The starting design is a nanobody (VHH) modelled against an acyl dehydratase from the Terrabacteria group. All three of its CDR loops and part of its framework rest on the target's helices and loops.

Target sequence: MTAAAGPLLEDFHAGDVITTMGRTIAEADLLAFVQLTGLFEELWLDAGKAARTGLYQGRLVPGYLTLSFAEGLVVLAGAMRNAVGMLGVTDVSWKAPVSVGDTIHAEVEVVEARPSAKPDRGVVRLRHRVVNQDGALVLEYFSARLIRTAAGVPS

Starting nanobody: QVQLVETGGGLVQAGGSLRLSCAASGNILRLGIMGWYRQAPGKQRELVAAIASNGLTKYADSVQGRFTISRDNAKNAVYLQMNSLTPEDTAVYFCNALGLSEAEGGRIVEYWGQGTQVTVSS

Predicted starting complex, target first:
């Protein structure tokens, strides 16, 4: 049998940086996300109203959409293939607005990788910096995940 | 070429009821969110109620418990049952729908009706 694909606990070192691909937020993504989640806010349902505030250009997206997409980008980067649980998301801060048509990517730093009480898994803490096409920070947060160790991989 | 046509407006006494109807016509493949907005004289247009294609709804605080939105996806129609009306509900009511335009590469298009007057006398 092949070894487990993707990084194990032992492959994560404090200070490592994972840079994800970019994802452009499509019009269809916003419409689907609002309908799925119930986040019916006029700021993104009525573009004319948002424009009249003078604060925003284009059609804004919910902050939770940006957070959800940022997590998806980490998964697509292949870094979480040996994750067996999410322990938490903390210190979430939305730094700038995001609109339909913006492209985001994540720069993810390993803050800590440590063993747990169980030898087959450990904890990785990550700092996520989400930036737009202009290099501006739009979202920052921390996550903690349970990741399989080498001891937990069948031979 | 989606057209929204509202019906059911009119004059009603305070405490009364009205039912607004709106049907979409034209080249309609899939409408997402449908809803009702209203605009009183000198005021900005405001959301009254919205309904997703899966039936999930939202109401403005001022109408919660008194108004009920519903839709018929087969007819591309949306309805607003308005009960316990007060003079503060007097406005032009606009049907609204958000959909994706195939011709514009999947862009969101906002469709708006011409509006129907609701007048609630004391």
């Amino acid at each position: 049998m092949t070894a487990a694909a993707g990084p194990l606990l032992e492959d994560f070192h404090a200070g490592d940086v994972i840079t994800t691909m970019g994802r452009t937020i499509a019009e269809a993504d916003l419409l689907a996300f609002v309908q799925l989640t119930g986040l019916f806010e006029e700021l993104w349902l009525d573009a004319g109203k948002a424009a009249r505030t003078g604060l925003y250009q284009g059609r804004l997206v919910p902050g939770y959409l940006t957070l959800s997409f940022a997590e998806g980008l980490v998964v697509l980067a292949g870094a979480m293939r040996n994750a067996v649980g999410m322990l938490g998301v903390t210190d979430v801060s939305w730094k700038a607005p995001v609109s339909v048509g913006d492209t985001i990517h994540a720069e993810v730093e390993v803050v800590e990788a440590r063993p747990s009480a169980k030898p087959d898994r450990g904890v990785v803490r990550l700092r996520h910096r989400v930036v737009n096409q202009d290099g501006a920070l739009v979202l920052e947060y921390f996550s903690a995940r349970l990741i399989r160790t080498a001891a937990g991989v069948p031979s | 070429q989606v057209q929204l046509v509202e019906t059911g407006g009119g004059l009603v006494q305070a405490g009364g009821s009205l039912r607004l109807s709106c049907a979409a016509s034209g080249n309609i493949l899939r409408l997402g969110i449908m809803g009702w907005y209203r605009q009183a004289p000198g005021k900005q247009r405001e959301l009254v109620a919205a309904i997703a294609s899966n039936g999930l709804t939202k109401y403005a605080d001022s109408v919660q418990g008194r108004f009920t939105i519903s839709r018929d996806n087969a007819k591309n129609a949306v309805y607003l049952q308005m009960n316990s009306l007060t003079p503060e509900d007097t406005a032009v009511y606009f049907c609204n729908a958000l959909g994706l335009s195939e011709a514009e590469g999947g862009r969101i298009v906002e469709y708006w009706g011409q509006g129907t007057q609701v007048t609630v006398s004391s």

Every structure and binding effect here is computed, not measured. Numbering runs sequentially along each chain, without an antibody scheme.

The binder's CDR1 and CDR2 gather around target Gln35 and Phe40. CDR3 covers target Glu27, Leu31 and Leu45 and reaches Arg59, while the framework meets target Glu42 and Asp46. Each step alters the working design, meaning the best nanobody so far.

The first step is p.Ala52Gly in CDR2, where alanine rests against target Gln35 and Phe40. It is predicted to improve binding and enters the working design. Glycine only grazes those residues, but binder Ala50 now meets Phe40, and binder Arg45 gains a backbone hydrogen bond to target Lys49. Removing the methyl may let the loop settle closer.

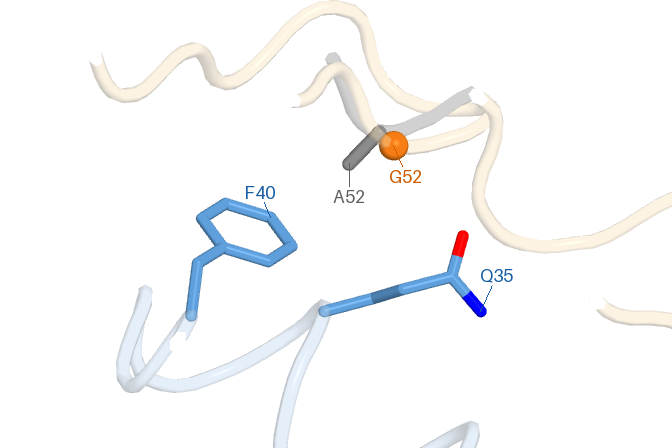
The p.Ala52Gly site beside target Gln35 and Phe40, with old side chains gray, new ones orange and target residues blue. These views use one predicted model apiece and draw its polar contacts as dashes; some don't hold up in repeat predictions, and the text doesn't count them.

Next, p.Arg107Tyr replaces a CDR3 arginine lying against target Glu27. The predicted effect is negative. Tyrosine keeps that contact, but the bond to target Lys49 disappears. A positive side chain probably suits the acidic Glu27 better.

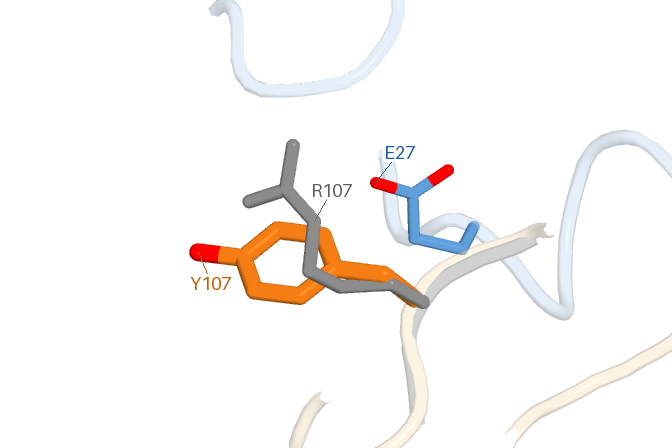
The p.Arg107Tyr replacement beside target Glu27.

In CDR3, p.Leu98Asn changes a leucine touching target Leu31 and Leu45. This is predicted to impair binding. Asparagine hydrogen-bonds to the Leu45 backbone and binder Ile33 also reaches Leu45, while the bond to target Lys49 is lost. The gains apparently do not repay the lost hydrophobic packing here.

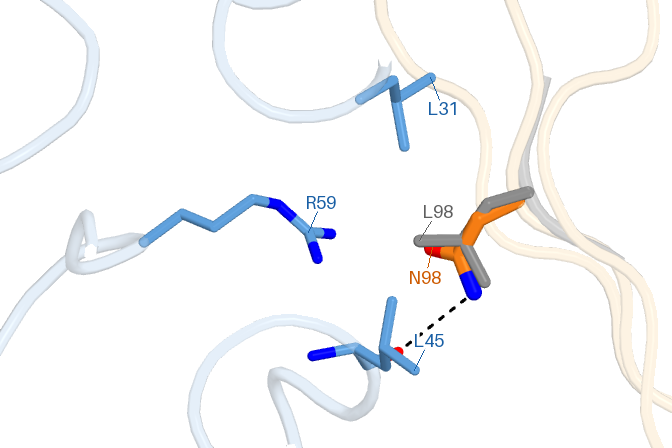
The p.Leu98Asn replacement with target Leu31, Leu45 and Arg59.

One step combines p.Gly32Leu, p.Ile33Ser, p.Gly52Ser and p.Ser53Gly. Ile33 nestles among target Leu31, Val34, Gln35 and Phe40, Ser53 hydrogen-bonds to Gln35, and both glycines make marginal contact. The predicted effect is strongly negative, and no reliable pose emerges. Lost packing and hydrogen bonding are plausible causes, though no single replacement can be blamed.

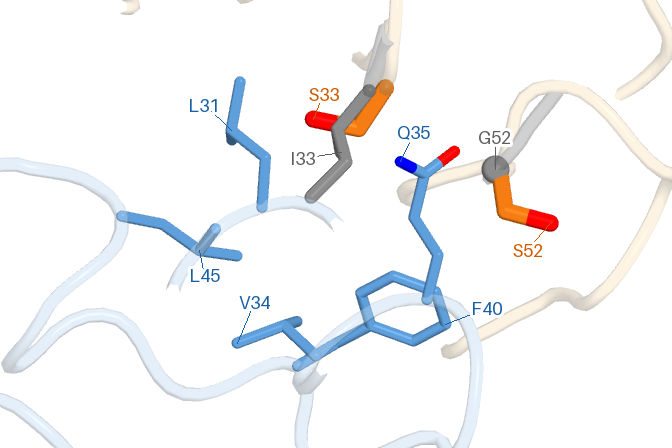
The p.Ile33Ser and p.Gly52Ser replacements, overlaid on the earlier pose, near target Gln35 and Phe40.

With p.Leu98Phe, an aromatic ring replaces the leucine against target Leu31 and Leu45. The change is predicted to impair binding. Phenylalanine touches target Leu45 and Arg59 but leaves Leu31, and binder Leu100 loses target Glu27. The larger ring may nudge CDR3 out of place.

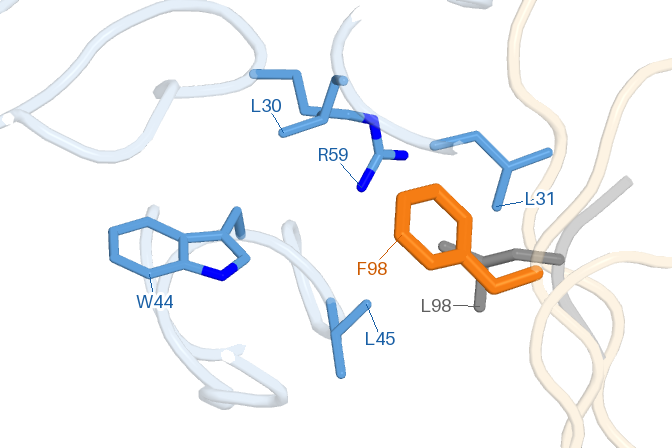
The p.Leu98Phe replacement among target Leu31, Leu45 and Arg59.

The next step joins p.Lys58Tyr, p.Leu100His, p.Ile108Lys and p.Glu110Ile. Lys58 engages target Phe40 and Glu41, Leu100 and Ile108 cover the helix around target Glu27, and Glu110 bonds to target Ala47 and Arg59. Together they are predicted to impair binding severely. Tyr58, His100 and Ile110 retain some packing, but Lys108 has no stable partner, and the old residues' salt bridges and hydrogen bonds vanish. These losses probably add up.

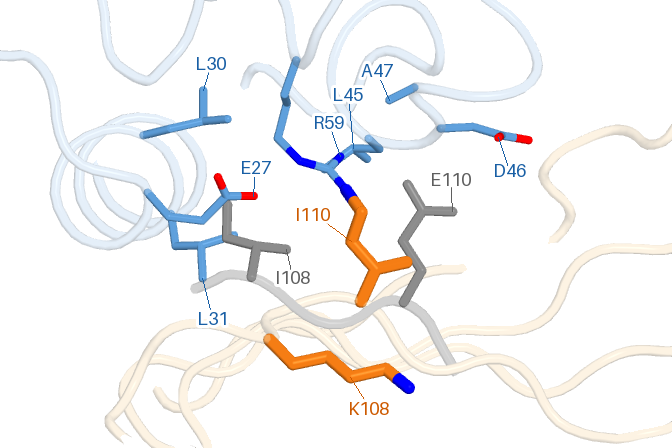
The p.Glu110Ile and p.Ile108Lys replacements with target Glu27, Ala47 and Arg59.

On its own, p.Leu100Phe enlarges a CDR3 leucine seated on target Glu27, Ala28 and Leu31. The predicted effect is large and negative, leaving the nanobody without a dependable placement. This helix surface may lack room for a rigid ring.

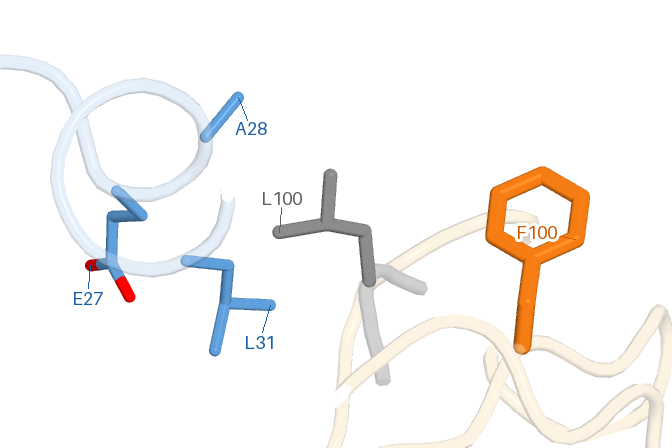
The p.Leu100Phe replacement, overlaid on the earlier pose, beside target Glu27, Ala28 and Leu31.

Another step brings p.Gly52Ser, p.Leu98Thr, p.Leu100Val and p.Ile108Leu. Gly52 skims target Gln35 and Phe40, while the other three all contact target Leu31. The set is predicted to impair binding greatly, and its pose is uncertain. Reshaping the cover over Leu31 or crowding position 52 could be responsible.

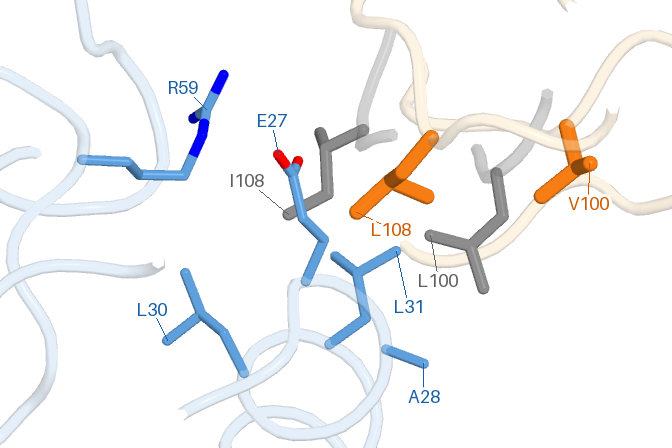
The p.Ile108Leu and p.Leu100Val replacements, overlaid on the earlier pose, with target Glu27, Leu30 and Leu31.

In p.Gly106Leu, a CDR3 glycine that just brushes target Glu27 gains a side chain. Predicted binding is essentially unchanged, and the working design keeps glycine. Leucine makes no more contact, suggesting that this position lies at the interface's edge.

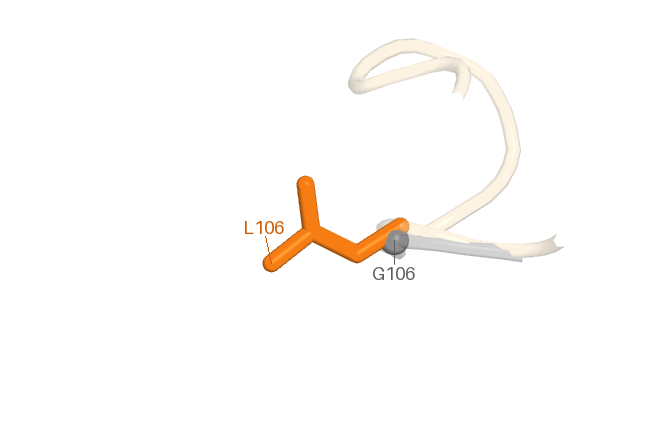
The p.Gly106Leu replacement, with no target residue near enough to draw.

The replacement p.Glu110Trp removes a glutamate that forms a salt bridge with target Arg59 and a hydrogen bond to the Ala47 backbone, close to the like-charged Asp46. Its predicted effect is strongly negative, with no trustworthy pose. Tryptophan is bulky and uncharged, so losing the bridge probably outweighs any relief from repulsion.

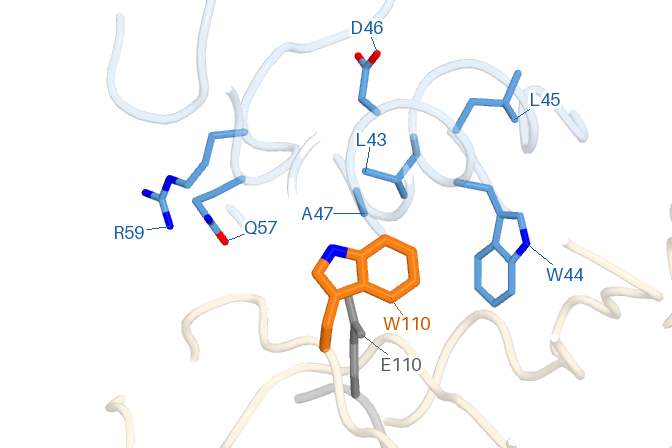
The p.Glu110Trp replacement near target Asp46, Ala47 and Arg59.

In CDR2, p.Leu56Val shortens a leucine lying over target Gly38 and Phe40. This is predicted to impair binding sharply, and the complex cannot be modelled with confidence. Valine branches nearer the backbone and may fall short of the target loop.

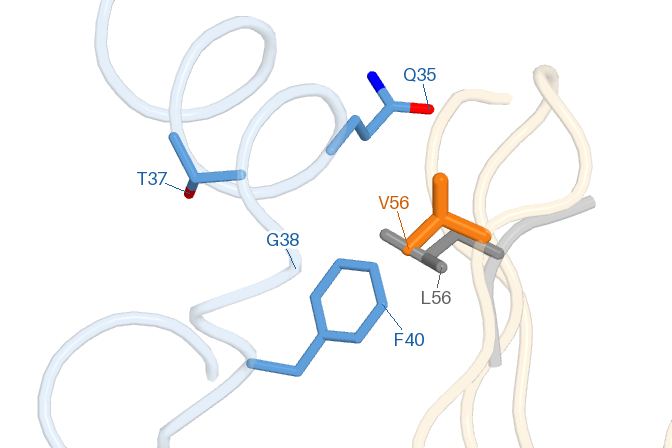
The p.Leu56Val replacement beside target Gly38 and Phe40.

Nearby, p.Ala50Gly removes a methyl group touching target Phe40. A large negative effect is predicted. The pose shifts: Gly50 scarcely reaches target Trp44, binder Ile33 and Leu47 settle against that tryptophan, and binder Arg45 loses its salt bridge to target Asp46. The methyl seems to help keep the nanobody in register.

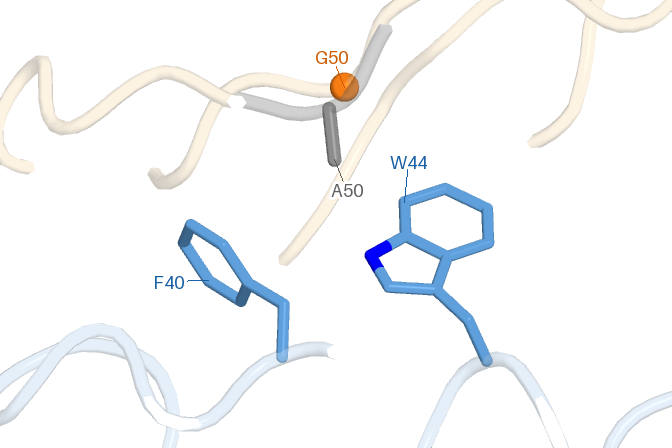
The p.Ala50Gly site with target Phe40 and Trp44.

The following step combines p.Asn54Ser, p.Leu56Val, p.Leu98Trp and p.Gly99Met. Asn54 hydrogen-bonds to the backbone of target Gln35, Leu56 covers target Gly38 and Phe40, Leu98 meets target Leu31 and Leu45, and Gly99 grazes Leu31. The predicted effect is negative. In a shifted pose, Trp98 lies against target Leu43 and Trp44, the other new residues hardly touch, and the bridge to target Asp46 breaks. The penalty is milder than for p.Leu56Val alone, perhaps because new packing compensates.

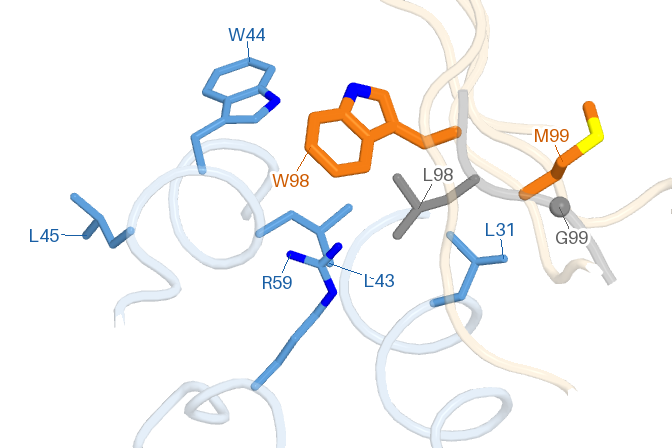
The p.Leu98Trp and p.Gly99Met replacements with target Leu31, Leu43 and Trp44.

With p.Gly52Leu, a branched side chain replaces the glycine skimming target Gln35 and Phe40. It is predicted to impair binding severely, and no credible pose remains. Since even alanine fares worse than glycine, space here is probably tight.

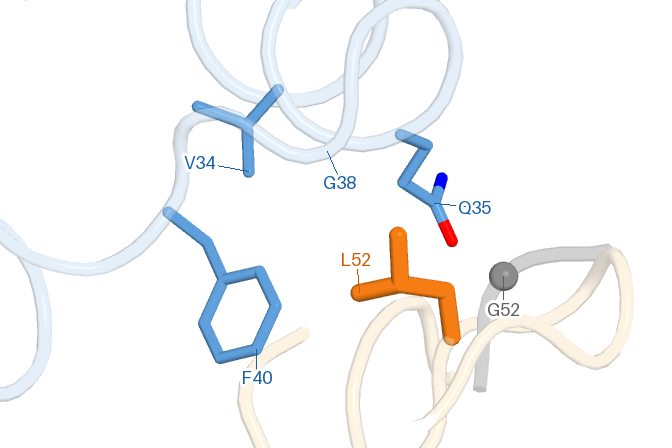
The p.Gly52Leu replacement beside target Gln35 and Phe40.

Then p.Lys58Asn replaces a CDR2 lysine that leans on target Phe40, hydrogen-bonds to its backbone and pairs with target Glu41. The predicted effect is neutral, so lysine stays. Asparagine preserves both Phe40 interactions without the salt bridge, which therefore appears dispensable.

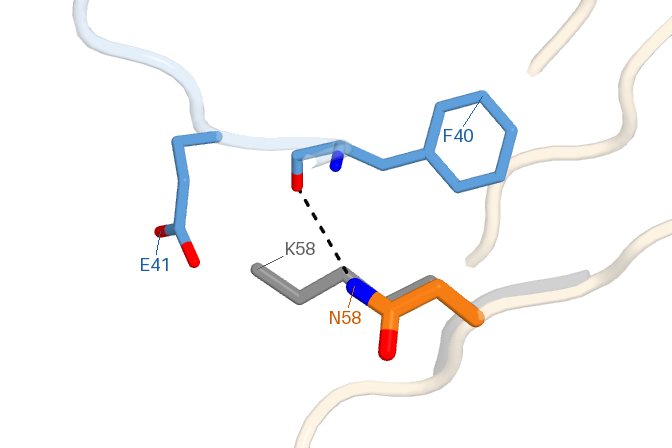
The p.Lys58Asn replacement with target Phe40 and Glu41.

A further step makes p.Ala50Leu, p.Ser53Phe, p.Asn54Ile and p.Arg107Ile. Ala50 touches target Phe40, Ser53 and Asn54 hydrogen-bond to target Gln35, and Arg107 meets target Glu27. The combination is predicted to impair binding. Leu50 and Ile107 keep their partners and Ile54 reaches target Leu36, but Phe53 retains only its backbone bond. Losing the side-chain bonds to Gln35, along with framework contacts to target Glu42, Asp46 and Lys49, may explain the decline.

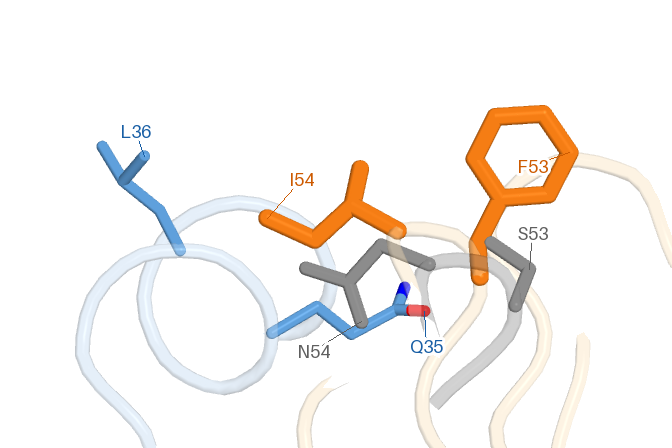
The p.Ser53Phe and p.Asn54Ile replacements beside target Gln35 and Leu36.

Next come p.Gly32Pro, p.Ile33Val, p.Leu98Asn and p.Glu110Asp. Gly32 brushes target Gln35, Ile33 contacts target Leu31, Val34, Gln35 and Phe40, Leu98 spans target Leu31 and Leu45, and Glu110 bonds to target Ala47 and Arg59. The predicted effect is positive, and all four join the working design. Pro32 now rests on target Leu31, and Val33 on target Phe40 and Leu45. Asn98 touches Leu31 while hydrogen-bonding to the Leu45 backbone, and Asp110 keeps the glutamate's bonds, although the bond to target Lys49 goes. Because p.Leu98Asn alone is unfavorable, its companions may accommodate it or simply outweigh it; none can be credited separately.

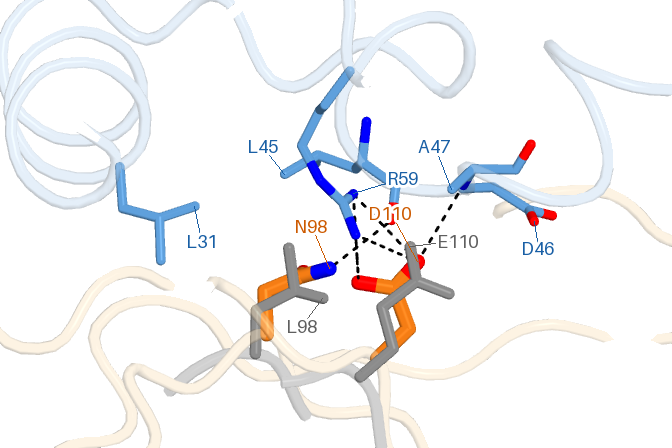
The p.Glu110Asp and p.Leu98Asn replacements with target Leu31, Leu45, Ala47 and Arg59.

On that background come p.Gly52Leu, p.Leu56Ile, p.Asn98Phe and p.Glu102Ser. Gly52 and Leu56 sit by target Phe40, Asn98 engages target Leu31 and Leu45, and Glu102 has no lasting contact. The step is predicted to impair binding greatly, with no reliable pose to inspect. Leu52 could suffice to explain this, given its effect alone.

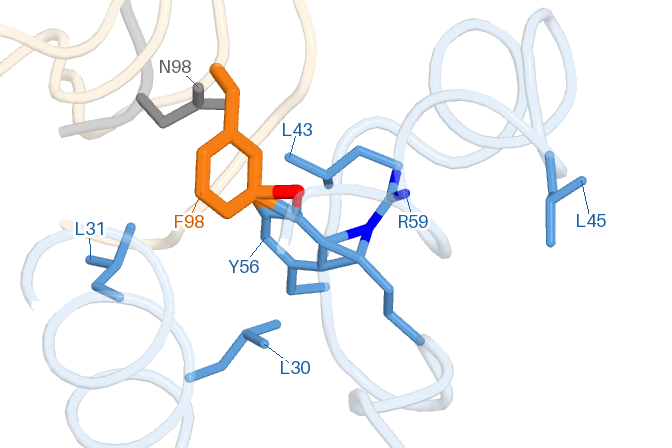
The p.Asn98Phe replacement among target Leu31, Leu45 and Arg59.

The best design overall carries p.Gly32Pro, p.Ile33Val, p.Ala52Gly, p.Leu98Asn and p.Glu110Asp. It is predicted to bind far better than the starting nanobody, with moderate confidence in the modelled interface.

Final nanobody: QVQLVETGGGLVQAGGSLRLSCAASGNILRLPVMGWYRQAPGKQRELVAAIGSNGLTKYADSVQGRFTISRDNAKNAVYLQMNSLTPEDTAVYFCNANGLSEAEGGRIVDYWGQGTQVTVSS

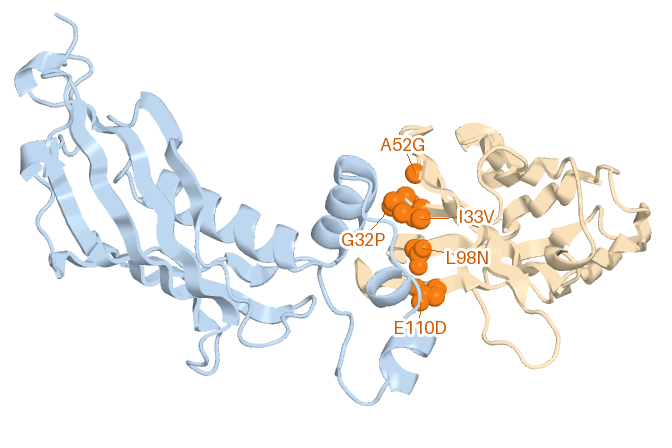
The whole final complex, with the target pale blue, the binder pale orange and side chains that differ from the start as orange spheres.

The predictions favor a binder that fits closely around target Phe40, with glycine at binder position 52, alanine at 50 and leucine at 56. Position 58 accepts lysine or asparagine, both of which bond to the Phe40 backbone. Small polar residues at 53 and 54 suit target Gln35, though that evidence comes from combined replacements.

Along the target helix bearing Glu27 and Leu31, they favor binder Leu100, Arg107 and probably Ile108, while an acidic residue at 110 pairs with target Arg59. Binder Pro32, Val33, Asn98 and Asp110 are supported as a set. The changes to avoid are bulk at 52, trimming at 50 or 56, and aromatic rings at 98, 100, 107 or 110.